# Designing a minibinder for a VapC45 PIN-like domain protein

The target is a bacterial VapC45 PIN-like domain-containing protein, possibly a single domain of it.

Target sequence: MVNLLNPELRVRDLRKLVAPYLHEVKWDRGVDETSEWVLASHEDNAHKSNLISWLNSKNISGTFEVIITDKAWSNLRYLNWSQLLFGLASYFDQENILIISSDRTWVMEYSPQQIVRFGQW

Starting minibinder, 71 residues: SEEDEEQDAEDEAMLQLMVKIHAILTDILENAEDKNSEEYRRTAALKKEFDQLFKDYRQRVLERRRRRRQQ

Here is the predicted structure of the unmutated complex.
């Protein structure tokens, strides 16, 4: 069982546990069901509502820890799921980011076109 | 208003189309067998241009809606 919270792991170790395996992710269907991408604008109430409902359907505990990183792994943060959902507007901005479960079982990808996808290993 | 609702429906249809195009281009590039080919390079360049167009369109839709809310 992978544990990304292990304090002995450096950023390069975390990257090695995640980045080579991104091609193996099976992306869930989005809200539209015609693709894996979901519209994620924090300024559009309907898109925000649909996104939150869709993310809630993943049944992730609010205390579950996640890792947020840019695609270059240069800016890495730890949060729990509730903090992420509360602060989506702060994280869903101008950069591509990855959000990885601390047990490396799922990943979420945000693109600056304001779209997200969620997938599982 | 009826015109605002029609505009919103048109905007949403365009956004959904752009999401589908984005998904197709992403799949092509992620599943490519030869990522050093000229075809791959051309497709990657196309996706880069499309991503910017999509981002710009998103901003125009949001700006239009901000202006409407301020009236």
């Amino acid at each position: 069982m992978v544990n990304l919270l292990n304090p002995e792991l450096r950023v390069r170790d975390l990257r090695k546990l995640v980045a080579p395996y991104l091609h193996e992710v099976k992306w869930d269907r989005g809200v539209d069901e015609t693709s894996e991408w979901v519209l994620a604008s924090h300024e559009d109430n309907a898109h925000k509502s649909n996104l939150i409902s869709w993310l809630n359907s993943k049944n992730i505990s609010g205390t579950f820890e996640v890792i947020i990183t840019d695609k270059a792994w240069s800016n890495l943060r730890y949060l729990n799921w509730s903090q992420l959902l509360f602060g989506l507007a702060s994280y869903f901005d101008q950069e591509n980011i990855l959000i990885i479960s601390s047990d490396r079982t799922w990943v979420m990808e945000y693109s600056p076109q304001q779209i997200v996808r969620f997938g599982q290993w | 208003s009826e015109e605002d609702e029609e505009q919103d429906a048109e905007d949403e249809a365009m956004l959904q189309l752009m999401v589908k195009i984005h998904a197709i281009l992403t799949d092509i590039l992620e599943n490519a067998e030869d990522k050093n080919s000229e075809e791959y390079r051309r497709t990657a360049a196309l996706k880069k241009e499309f991503d910017q167009l999509f981002k710009d369109y998103r901003q125009r839709v949001l700006e239009r809606r901000r202006r409407r809310r301020q009236q």

The binder meets the site with two helices. Helix 1 lies against a hydrophobic patch formed by the target's Trp37, Leu39 and Ile115. Helix 2 passes the target's Gln94, Gln113 and Gln114 and reaches an acidic loop carrying Glu43 and Asp44.

All structures and binding effects described here are computed predictions, and none is an experimental finding. Each design makes one substitution in the running best, which is initially the starting sequence.

## Helix 1 and the hydrophobic patch

Binder Gln16, in helix 1, only grazes the target's Asp32 and Leu39. What does Q16M do?

Result: The modelled interaction gets weaker. Met16 settles against Leu39, but binder Val19 loses its contact with target Trp37, and binder Lys55 loses its hydrogen bond to target Gln94. These losses may outweigh the new hydrophobic contact.

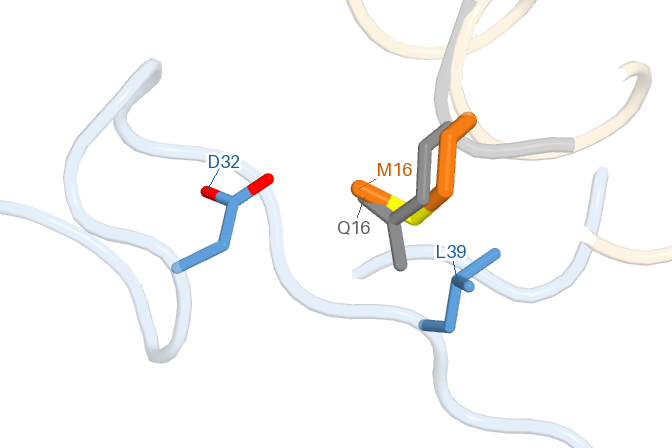
Q16M is shown with the old side chain in gray, the new one in orange, and target Asp32 and Leu39 in blue. Throughout, dashed lines are the polar contacts of just the one model drawn; the discussion ignores those that don't recur across predictions.

Binder Val19 rests against the target's Trp37 and Leu39. How does V19I, which adds a methylene group, fare?

Result: The calculation disfavors it. Ile19 keeps Leu39 and reaches target Ile115 but gives up Trp37. The larger side chain probably fits this space less well, despite being more hydrophobic.

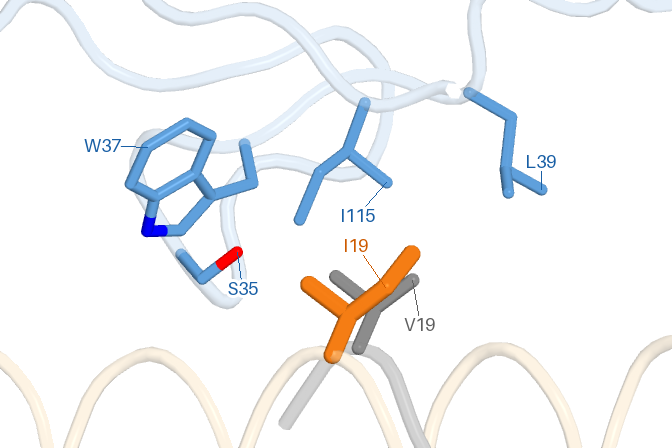
V19I is shown with target Ser35, Trp37, Leu39 and Ile115.

The ring of binder His22 lies against the target's Trp37 and Ile115. What follows from H22Q?

Result: Predicted affinity decreases sharply. The binder can no longer be placed on the target with confidence, so Gln22 has no contacts to describe. A flexible, polar amide is plausibly a poor replacement for a flat ring on this hydrophobic surface.

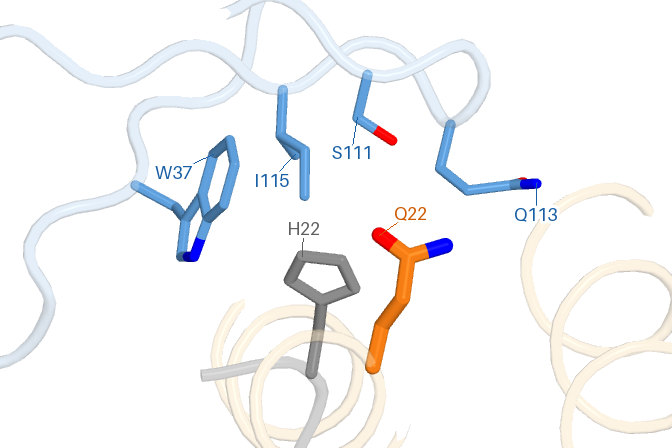
H22Q is shown with target Trp37, Ser111, Gln113 and Ile115.

What if H22F instead replaces that same histidine, which contacts target Trp37 and Ile115?

Result: Predicted affinity increases, and this design becomes the running best. Phe22 keeps both partners and adds target Gln113. Elsewhere, binder Arg58 gains a hydrogen bond to the backbone of target Gln114, while binder Val19 loses its contact with Trp37 and binder Asp51 its hydrogen bond to Gln113. Phenylalanine likely suits the patch because it preserves a flat ring while offering more nonpolar surface and no nitrogens to strip of water.

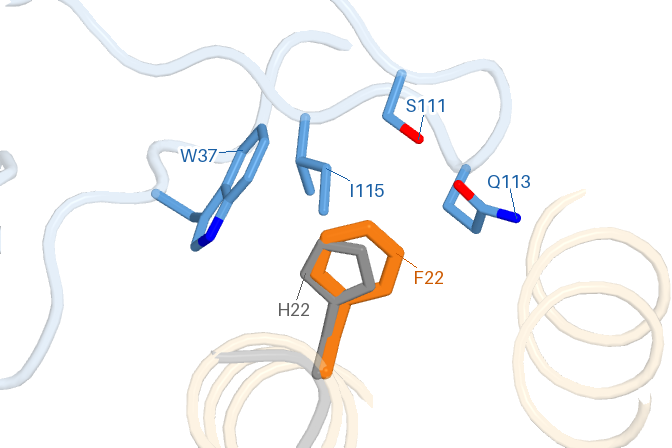
H22F appears beside target Trp37, Ser111, Gln113 and Ile115.

## Helix 2 and the target's loops

Binder Phe54, in helix 2, leans on the target's Gln113 and Ile115. With Phe22 now in place, what is the effect of F54T?

Result: The modelled interaction gets far weaker. No reliable bound arrangement emerges. Threonine is much smaller and partly polar, so it probably cannot cover the surface that the ring occupies.

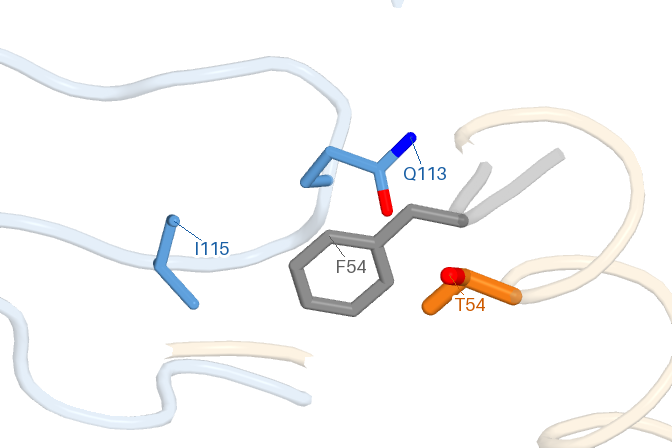
F54T is shown with target Gln113 and Ile115.

Binder Lys55 hydrogen-bonds to target Gln94 and lies against target Pro112. How does K55R, which keeps the positive charge, compare?

Result: This substitution is expected to hurt. Arg55 contacts Pro112 and target Gln113, but the hydrogen bond to Gln94 is gone. The reach and geometry of lysine's amino group seem to matter beyond its charge.

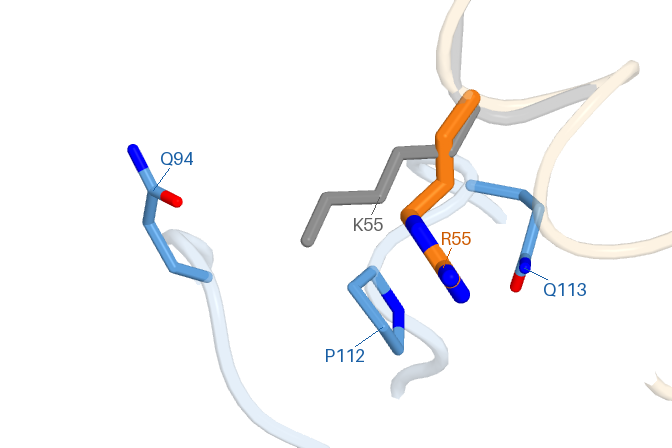
K55R is shown with target Gln94, Pro112 and Gln113.

Farther along helix 2, binder Arg65 forms a salt bridge with target Asp44. What happens when R65M removes its charge?

Result: Predicted affinity is about the same, and the running best keeps Arg65. Met65 lies against Asp44 without a salt bridge. Binder Val19 regains target Trp37, while binder Arg58 loses its hydrogen bond to the backbone of target Gln114. Either these changes offset one another or the salt bridge contributes little.

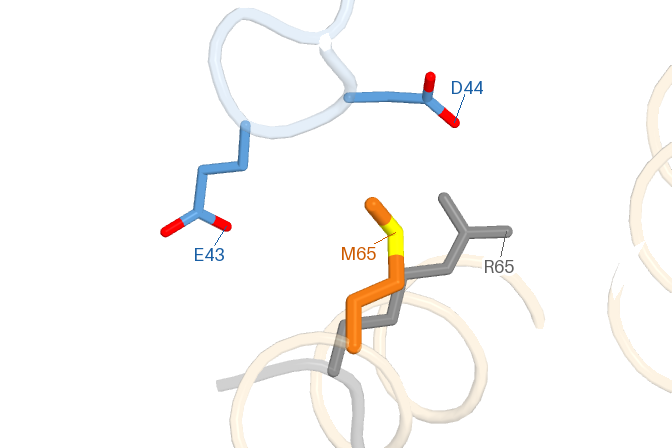
R65M is shown with target Glu43 and Asp44.

And what if R65E reverses the charge of the arginine that pairs with target Asp44?

Result: The calculation has no clear preference, so Arg65 stays. Glu65 puts a negative charge near Asp44, and binder Arg58 gains a hydrogen bond to target His47. Positive, neutral and negative residues all fare alike at position 65, perhaps because water screens the charges there.

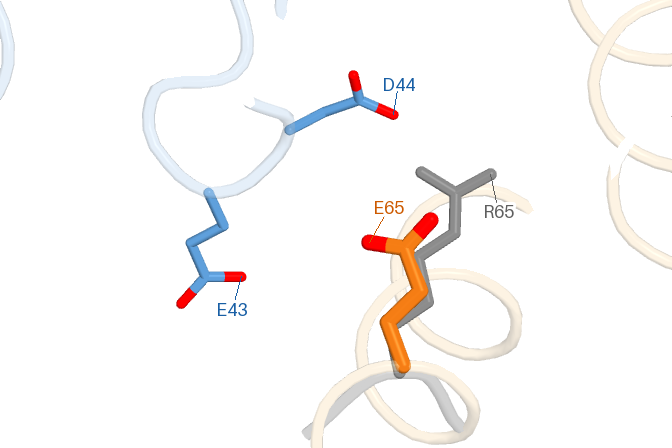
R65E appears beside target Glu43 and Asp44.

## Around the target's Gln113 and Gln114

Back in helix 1, binder Phe22 sits against target Trp37, Gln113 and Ile115. What does F22D do to the interface?

Result: It is strongly disfavored by the calculation. Asp22 leaves Trp37 and only brushes Gln113 and Ile115. Binder Phe54 also loses Ile115, and the salt bridge from binder Glu30 to target Arg117 breaks.

Earlier in helix 1, binder Gln16, Val19 and Lys20 gain interactions with target Asp32, Trp37 and Thr34, respectively, and binder Glu12 is no longer near the like charge of target Asp44. These gains do not compensate. A short, charged side chain probably leaves the hydrophobic patch uncovered and shifts how the helix sits.

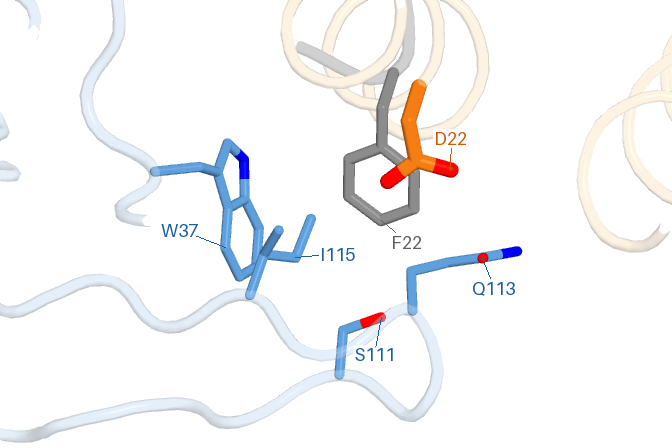
F22D is shown with target Trp37, Ser111, Gln113 and Ile115.

Binder Arg58, in helix 2, hydrogen-bonds to the backbone of target Gln113 and Gln114. How does the design respond to R58V?

Result: The modelled interaction gets stronger, and R58V joins H22F in the running best. Val58 gives up those hydrogen bonds and nestles against Gln114, while binder Leu62 gains a contact with target Ser41. A compact side chain may let the helix sit closer. Arginine's hydrogen bonds may also fail to repay the cost of immobilizing a long, charged side chain and removing its water.

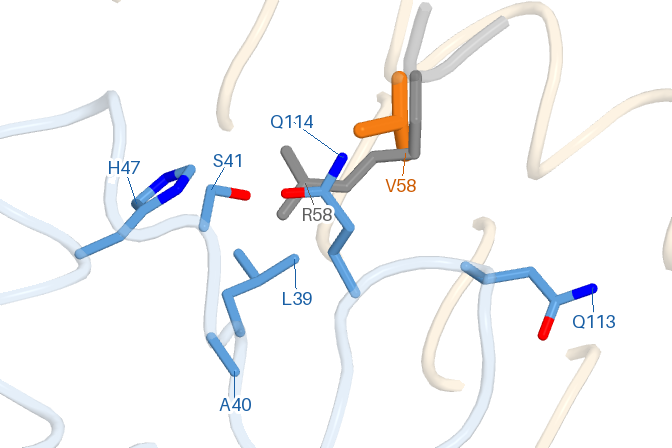
R58V is shown with target Leu39, Ala40, Ser41, His47, Gln113 and Gln114.

## Both helices, on and off the contact face

Binder Asn31, in helix 1, has no consistent partner on the target. What comes of N31R?

Result: Predicted affinity is essentially unchanged, and the substitution is not kept. Arg31 finds no steady partner either. The contact between binder Leu62 and target Ser41 disappears, which suggests that it is not the main source of the gain from R58V.

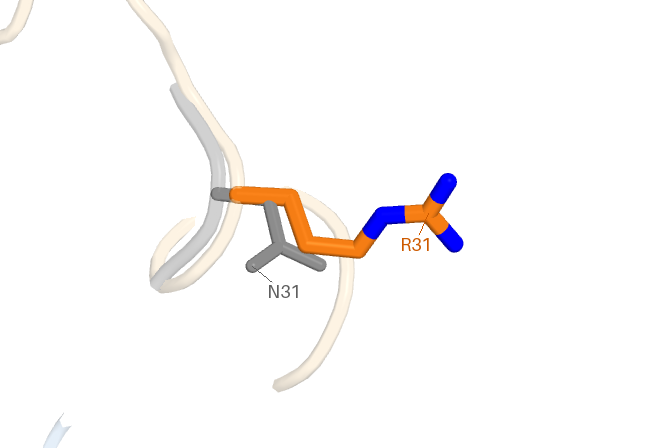
N31R is shown with no target residue near enough to draw.

In the running best, binder Lys55 still hydrogen-bonds to target Gln94 and touches target Pro112. What is the effect of K55E?

Result: Predicted affinity decreases. Glu55 stays against Pro112 but makes no hydrogen bond to Gln94. Arginine and glutamate carry opposite charges, yet both lose this bond and both are disfavored, so its loss is the likely common cause.

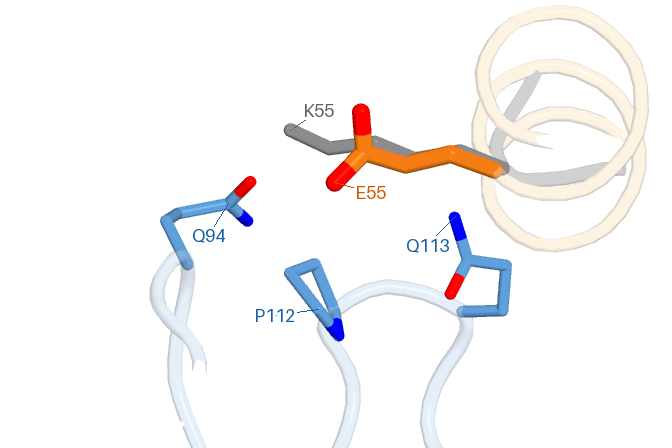
K55E is shown with target Gln94, Pro112 and Gln113.

Binder Glu5, early in helix 1, makes no lasting contact with the target. How does E5A fare?

Result: It is expected neither to help nor to hurt, and Glu5 remains. Ala5 also lacks a steady contact. Alanine generally favors helices, but any such benefit does not show in the predicted binding.

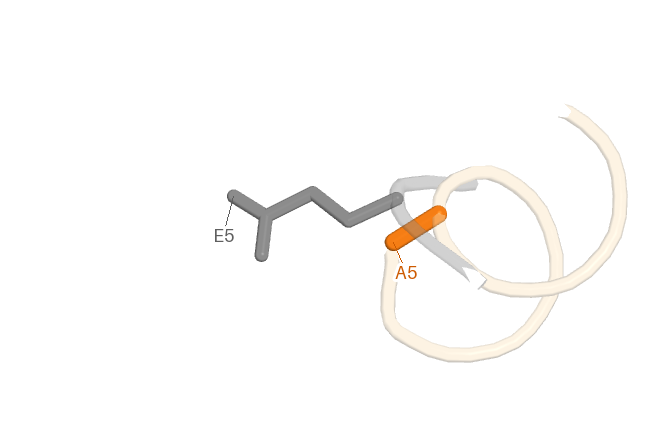
E5A is shown with no target residue within drawing range.

Binder Leu46, in helix 2, has no stable contact with the target. What happens with L46F?

Result: The modelled interaction holds about level, and the running best keeps Leu46. Phe46 makes no steady contact either. An aromatic ring presumably adds little without a target surface to lie against.

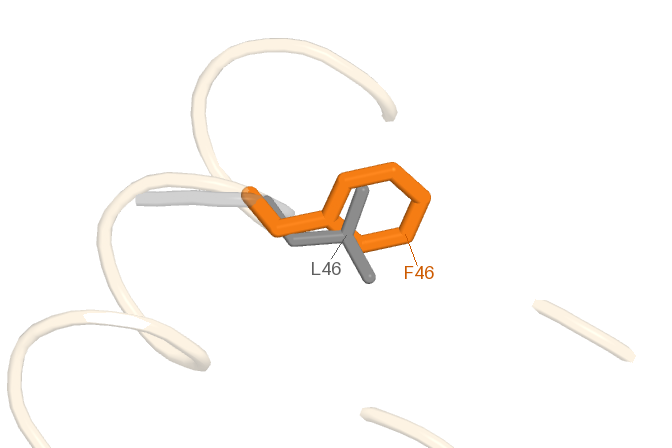
L46F is shown with no target residue close enough to include.

Binder Glu2, at the start of helix 1, has no regular target partner. What does swapping charge for hydrophobicity with E2L do?

Result: The calculation rates the two designs about equally, so Glu2 is retained. Leu2 does not engage the target, which probably explains the outcome. Binder Asp27 comes near the like charge of target Glu36, at no evident cost.

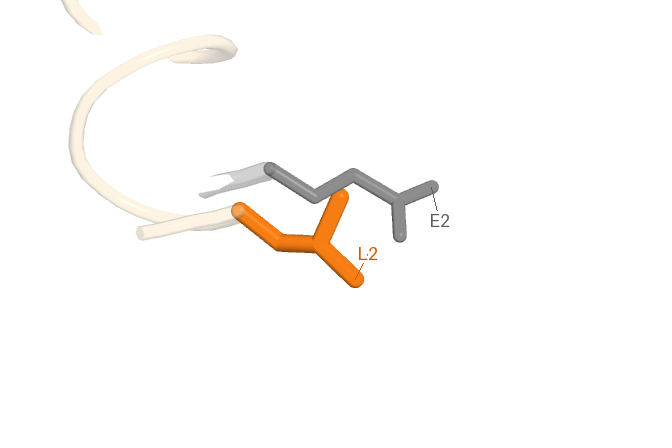
E2L is shown with no target residue near enough to appear.

Binder Phe22 contacts target Trp37, Gln113 and Ile115. How does F22V, which keeps the position nonpolar, compare?

Result: Predicted affinity decreases greatly, and Phe22 stays. Val22 makes only glancing contact with Trp37 and Ile115. Binder Asp51 trades its backbone hydrogen bond to Gln113 for a side-chain bond and rests against that residue. Hydrophobicity alone appears insufficient: valine, glutamine and aspartate all lack the broad ring that histidine and phenylalanine share.

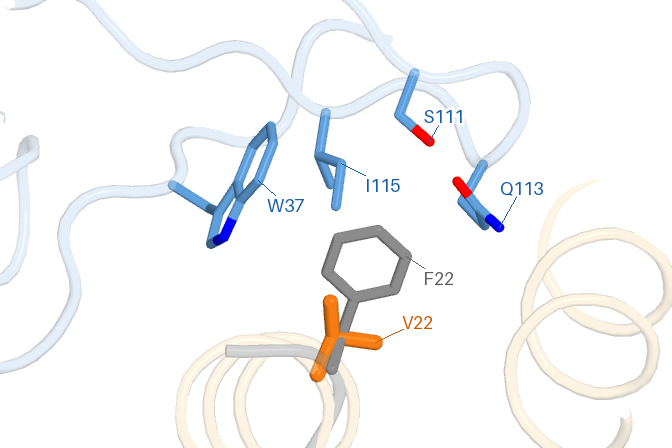
F22V is shown with target Trp37, Ser111, Gln113 and Ile115.

## The whole interface

The best design overall carries H22F and R58V. Its modelled interaction is far stronger than that of the starting design, and its interface is predicted with confidence.

Final sequence: SEEDEEQDAEDEAMLQLMVKIFAILTDILENAEDKNSEEYRRTAALKKEFDQLFKDYVQRVLERRRRRRQQ

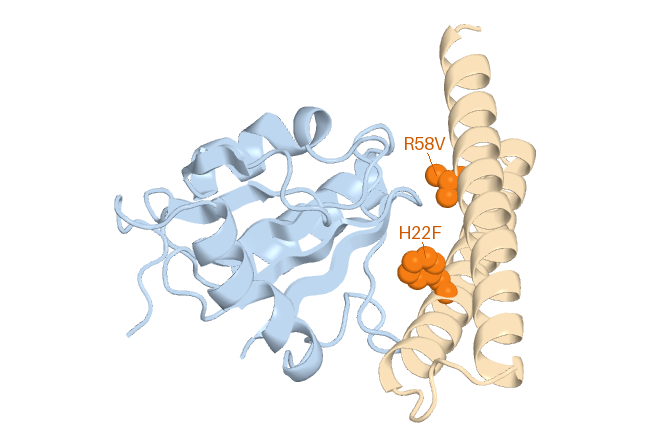
The final complex is shown with the target in pale blue, the binder in pale orange, and the side chains introduced by H22F and R58V as orange spheres.

The predictions favor a binder anchored by aromatic rings at positions 22 and 54, which together cover the target's Trp37, Gln113 and Ile115. Phenylalanine is the most favored residue tested at both, and every nonaromatic replacement tried carries a large predicted penalty.

Around these anchors, the calculation prefers compact valine over arginine at binder position 58, against target Gln114, and valine over isoleucine at position 19, against target Trp37 and Leu39. It also favors lysine at position 55, where it can hydrogen-bond to target Gln94. Arginine or glutamate at 55 and methionine at 16 are expected to hurt.

Salt bridges link binder Glu30, Arg65 and Arg66 to target Arg117, Asp44 and Glu43, respectively. Only position 65 is tested directly, and its charge makes little predicted difference. The substitutions at binder positions 2, 5, 31 and 46, which lack steady target contacts, are similarly neutral. Overall, the predictions favor keeping both rings, fitting compact nonpolar side chains beside them and preserving Lys55, while avoiding small or nonaromatic residues at the two anchors.